The target, a sensory box histidine kinase/response regulator from Mameliella (possibly a single domain of it): MESSVHLTDATKILVIEDNGPFLAALADTLEMIGYAVEQLSDPARALNRVASAPGFDILVIDLHLGASLSGTEVAQAARQSAPDLPVIFLTGGQTDGPPPTLASSELVMKTDGPMALRDALDRASAALAD

The starting antibody Fv: VH: QVQLQQSGAELVKPGASVKLSCKASGYTFTDDDVYWVKQRPGQGLEWIGEIFTQADIRNFNEKFKSKATLTVDKSSSTAYMQLSSLTSEDSAVYYCTRHGSSLYWGQGTLVTVSA VL: DIQMTQSPASLSVSVGETVTITCRASENVGLFLAWYQQKQGKSPQLLVYAAKYLADGVPSRFSGSGSGTQYSLKINSLQSEDFGSYYCQHHYKGQITFGGGTKLEIK

The site centered on two helical stretches of the target, around Arg45–Ser52 and Glu73–Gln80, and the loop bearing Ser68 and Leu69. Antibody residues are marked HC (heavy chain) or LC (light chain), and numbering is sequential along each chain. All structures and binding outcomes described here were computed, not measured.

## Design 1: LC L33F

LC Leu33, in CDR-L1, had no steady contact with the target. With L33F included, the antibody was predicted to outbind the starting sequence, and it became the working design. LC Phe33 made no steady contact either, although HC Phe52 now met target Asn48. The benefit was probably indirect, perhaps through altered support of the loop.

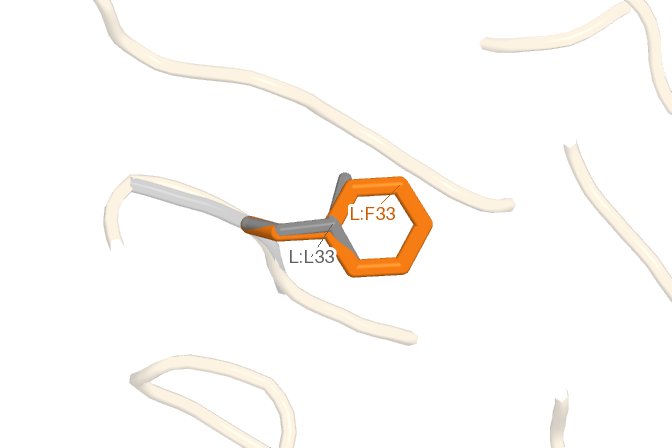
LC L33F, with the old side chain gray and the new one orange; target residues, blue in these close-ups, are too distant to appear. Each close-up shows one of several predicted models, with close polar atoms joined by dashes; only those that persist from model to model count as bonds in the text.

## Design 2: HC E50N/R98Q, LC G30Y

HC Glu50 grazed target Ser52, HC Arg98 lay against the like-charged target Arg45, and LC Gly30 brushed target Gln80. Predicted affinity fell sharply, and the variant was dropped. No reliable complex emerged, so the loss could not be traced to any one change.

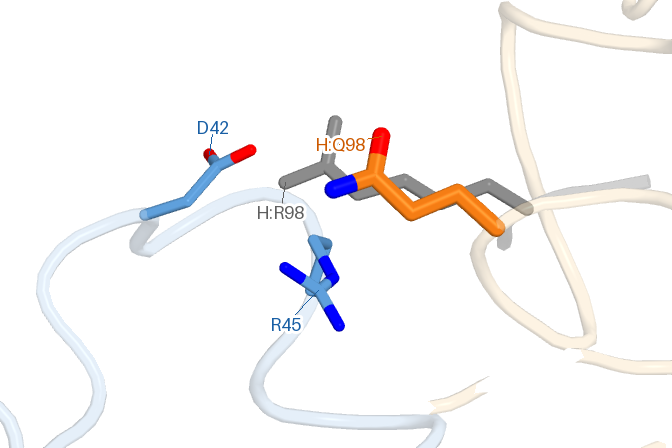
HC R98Q overlaid on the working design's pose, with target Asp42 and Arg45.

## Design 3: LC Y92L

LC Tyr92, in CDR-L3, rested against target Gln80 and hydrogen-bonded to both its side chain and backbone. The Y92L variant was modelled as a much weaker binder and was discarded. Leucine only skimmed target Ala51, Gln80 and Ser81. It has no hydroxyl, and in this background nothing appeared to make up for the lost bonds.

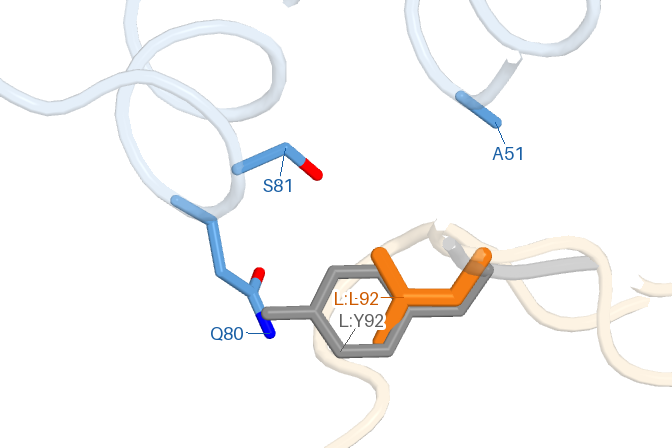
LC Y92L with target Ala51, Gln80 and Ser81.

## Design 4: LC V29A/L31Y/F32K

In CDR-L1, Val29 lightly touched target Gln80, Leu31 leaned on Glu73, and Phe32 covered Leu47, Val50, Ala51 and Ala77. The computed verdict was severely impaired binding, and the changes were not kept. The antibody could not be placed with confidence. A charged lysine would suit that nonpolar patch poorly, but F32K was not tested alone.

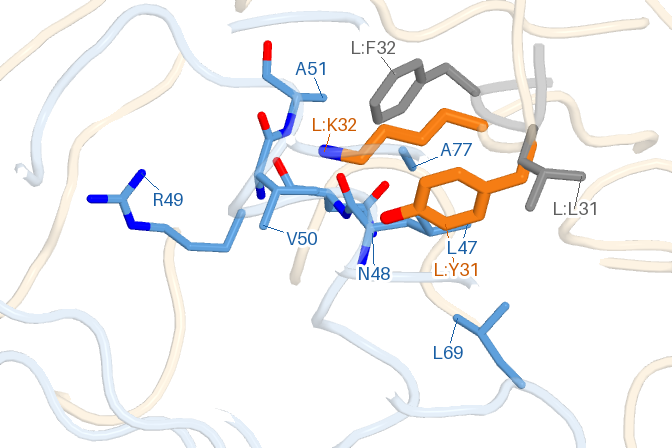
LC F32K and L31Y overlaid on the working design's pose, with target residues including Leu47, Val50, Ala51 and Ala77.

## Design 5: HC S101D

HC Ser101, in CDR-H3, made marginal contact with target Ala44. Expected affinity diminished with S101D, so serine stayed. Aspartate sat more firmly against Ala44, while HC Arg98 lost its packing with target Arg45. A negative charge near target Asp42 may have outweighed the closer fit.

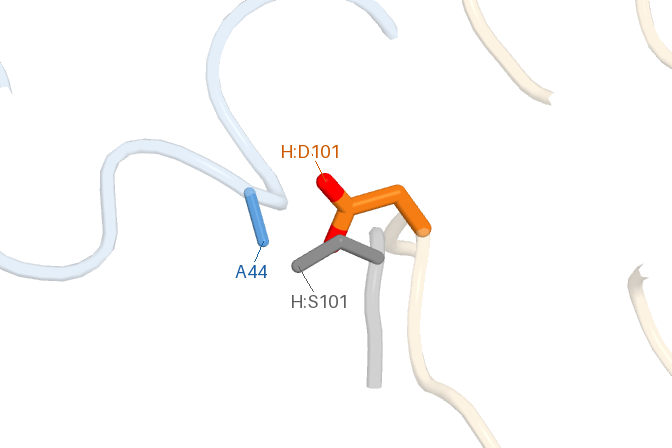
HC S101D with target Ala44.

## Design 6: LC Y53Q

LC Tyr53, in CDR-L2, lay across target Ser68, Leu69 and Glu73 and hydrogen-bonded to Glu73. With Y53Q, the antibody was predicted to fall far short of the working design, which was retained. The binding geometry became uncertain. Glutamine can form hydrogen bonds, but probably could not replace the ring's broad surface and reach.

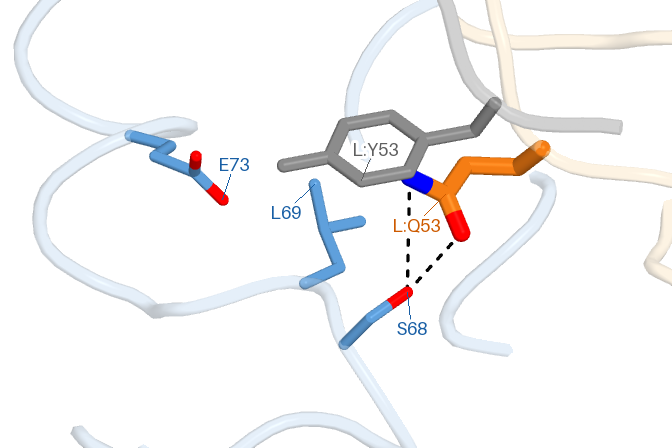
LC Y53Q with target Ser68, Leu69 and Glu73.

## Design 7: LC Y92Q

This change again replaced the tyrosine bonded to target Gln80. Modelled affinity decreased greatly, and Y92Q was rejected. No dependable pose was found. Together with Y92L, this suggested that neither a smaller polar nor a smaller nonpolar side chain could replace tyrosine unaided.

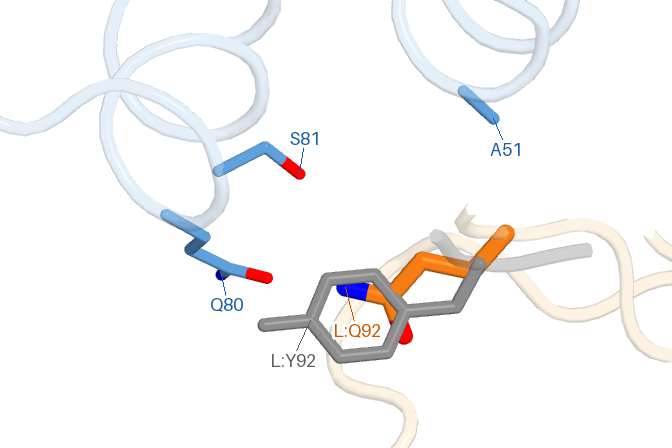
LC Y92Q with target Ala51, Gln80 and Ser81.

## Design 8: HC S101N

Asparagine replaced the serine at the edge of target Ala44. The variant was predicted to be neither stronger nor weaker, and the working design stood. Like aspartate, asparagine settled against Ala44; LC Leu31 also reached target Leu47, and LC Phe32 reached Gln80. Since the two replacements are similar in size, charge was the likelier cause of the aspartate penalty.

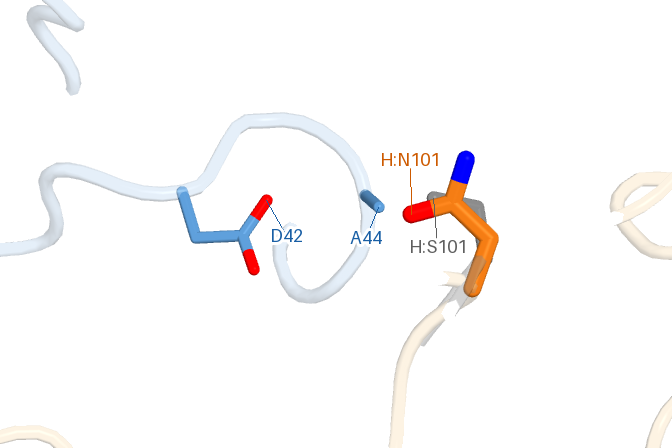
HC S101N with target Asp42 and Ala44.

## Design 9: LC G94N

LC Gly94, in CDR-L3, shared a backbone-to-backbone hydrogen bond with target Ala51. G94N was predicted to impair binding and was set aside. Asparagine kept that bond, contacted target Ser52 and Ala53, and bonded to the Ala53 backbone, while HC Phe52 left Asn48. These mostly added contacts did not explain the loss; the loop may need glycine's backbone freedom.

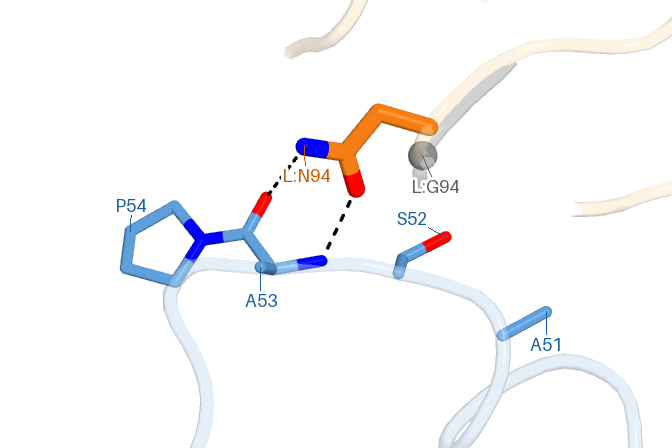
LC G94N with target Ala51, Ser52, Ala53 and Pro54.

## Design 10: HC G100T, LC Y92L/I96W

HC Gly100 skimmed target Ala44, Arg45 and Asn48, LC Tyr92 bonded to Gln80, and LC Ile96 had no steady contact. Predicted affinity improved, and all three changes entered the working design.

HC Thr100 packed against target Asp42, LC Leu92 against Gln80, and LC Trp96 just reached Asn48. LC Tyr49 gained a hydrogen bond to target Ser68, LC His91 shifted from Ala51 to Leu47, and HC Arg98 no longer pressed against Arg45. Because Y92L alone had fared badly, one or both companion changes probably compensated, perhaps by reseating the CDR3 loops. Their separate effects were not resolved.

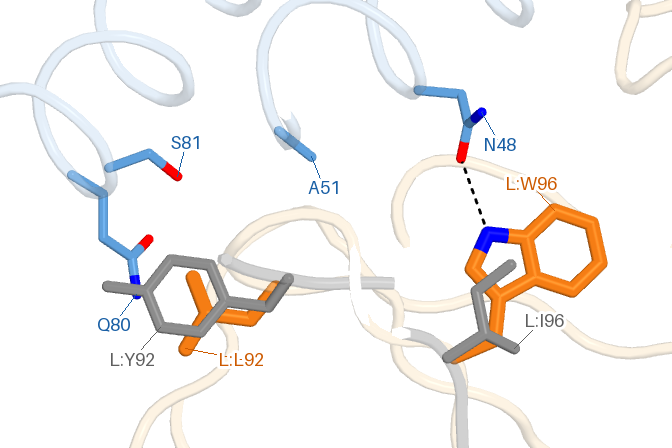
LC Y92L and I96W with target Asn48, Ala51, Gln80 and Ser81.

## Design 11: LC Y49K

LC Tyr49, a framework residue, contacted target Ala44 and Leu69 and hydrogen-bonded to Ser68. With Y49K, the antibody was expected to bind far less well, so tyrosine was kept. No credible arrangement was obtained. A flexible, charged lysine probably could not both cover the nonpolar residues and hold the bond.

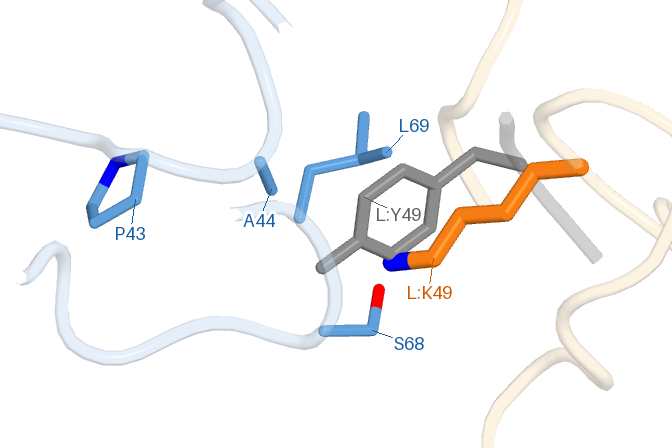
LC Y49K with target Pro43, Ala44, Ser68 and Leu69.

## Design 12: HC D32R/E50N, LC Y49S

HC Asp32 formed a salt bridge with target Arg45, HC Glu50 bonded to Ser52, and LC Tyr49 spanned Ala44, Ser68 and Leu69. Computed affinity dropped steeply, and the variant was abandoned. Its pose was unresolved. Placing arginine opposite Arg45 and removing the tyrosine ring were both plausible, unseparated causes.

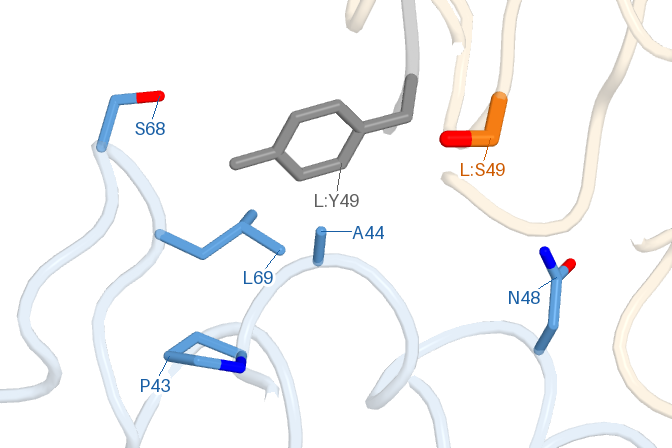
LC Y49S with target Pro43, Ala44, Asn48, Ser68 and Leu69.

## Design 13: LC Y49F/A50W/G94N

LC Tyr49 bonded to target Ser68, LC Ala50 sat against Leu69, and LC Gly94 bonded to Ala51. The variant was modelled as much the weaker binder and went no further. It had no well-defined pose. G94N had already been unfavorable alone; losing the tyrosine hydroxyl or crowding Leu69 with tryptophan may have added to the cost.

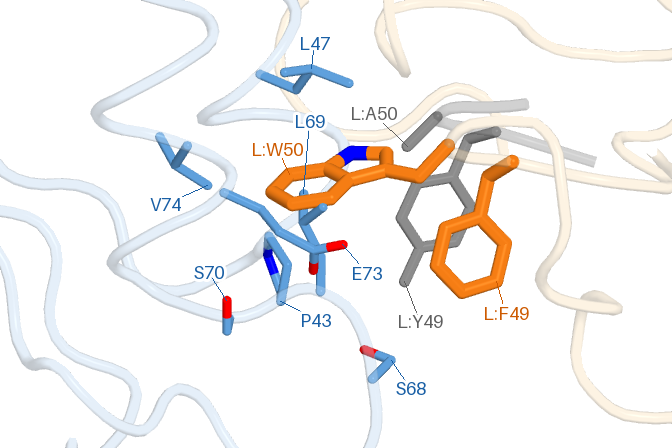
LC A50W and Y49F overlaid on the working design's pose, with target residues including Ser68, Leu69 and Glu73.

## Design 14: HC E50M/A55P/T100K

HC Glu50 bonded to target Ser52, HC Ala55 grazed Glu38 and Arg49, and HC Thr100 met Asp42. Binding was predicted to be heavily impaired, and none of the changes was adopted. Methionine lost the Ser52 bond, proline remained peripheral, and lysine scarcely reached Asp42 despite its opposite charge. HC Gln54 also released target Glu38 and Gln39. These dispersed losses apparently outweighed a new salt bridge from HC Asp31 to target Arg45.

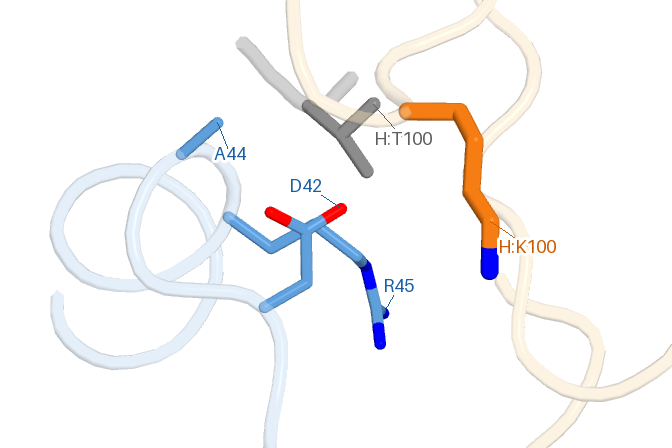
HC T100K with target Asp42, Ala44 and Arg45.

## Design 15: HC D33E

HC Asp33, in CDR-H1, formed a salt bridge with target Arg45 and lay near the like-charged Glu38. Predicted affinity diminished greatly with D33E, so aspartate remained. Glutamate lost the bridge and only brushed target Arg45, Asn48 and Arg49. Its extra methylene probably misplaced an otherwise suitable charge.

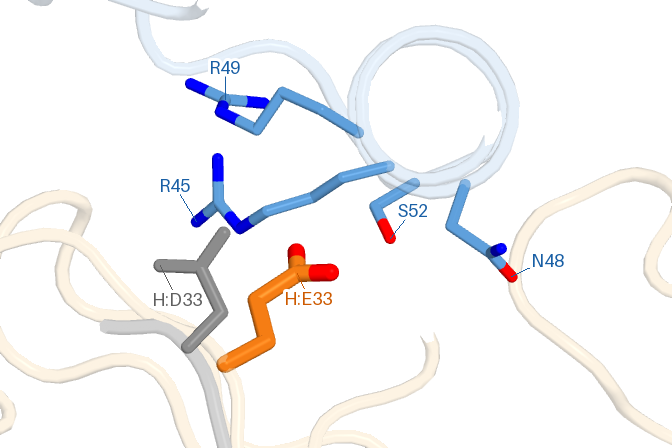
HC D33E with target Arg45, Asn48, Arg49 and Ser52.

## Final design and target preferences

Design 10 was the best overall, carrying HC G100T and LC L33F/Y92L/I96W. It had a confidently modelled interface and was predicted to bind far better than the starting antibody.

Its sequence: VH: QVQLQQSGAELVKPGASVKLSCKASGYTFTDDDVYWVKQRPGQGLEWIGEIFTQADIRNFNEKFKSKATLTVDKSSSTAYMQLSSLTSEDSAVYYCTRHTSSLYWGQGTLVTVSA VL: DIQMTQSPASLSVSVGETVTITCRASENVGLFFAWYQQKQGKSPQLLVYAAKYLADGVPSRFSGSGSGTQYSLKINSLQSEDFGSYYCQHHLKGQWTFGGGTKLEIK

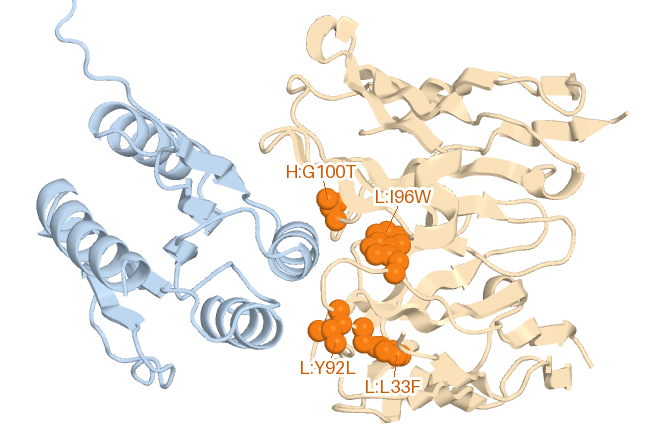
The final complex, with the target pale blue, the antibody pale orange and side chains that differ from the start as orange spheres.

The predictions favored tyrosines at LC 49 and 53, covering target Leu69 and bonding to Ser68 and Glu73, and short acids at HC 32 and 33, facing target Arg45. The best model also held LC Phe32 over the nonpolar patch between the target helices, LC Lys52 against Glu73, HC Tyr35 and LC His91 against Asn48, and HC Glu50 against Ser52, although these were not varied individually. Small, neutral residues suited HC 100 and 101 beside target Asp42, and glycine suited LC 94. Phenylalanine was favored at LC 33, away from the target. At LC 92, tyrosine was preferred unless leucine came with HC Thr100 and LC Trp96.

The predictions argued against replacing the LC 49 or 53 rings with flexible polar chains, lengthening HC Asp33, placing an acid at HC 101, or assuming that more contacts mean tighter binding.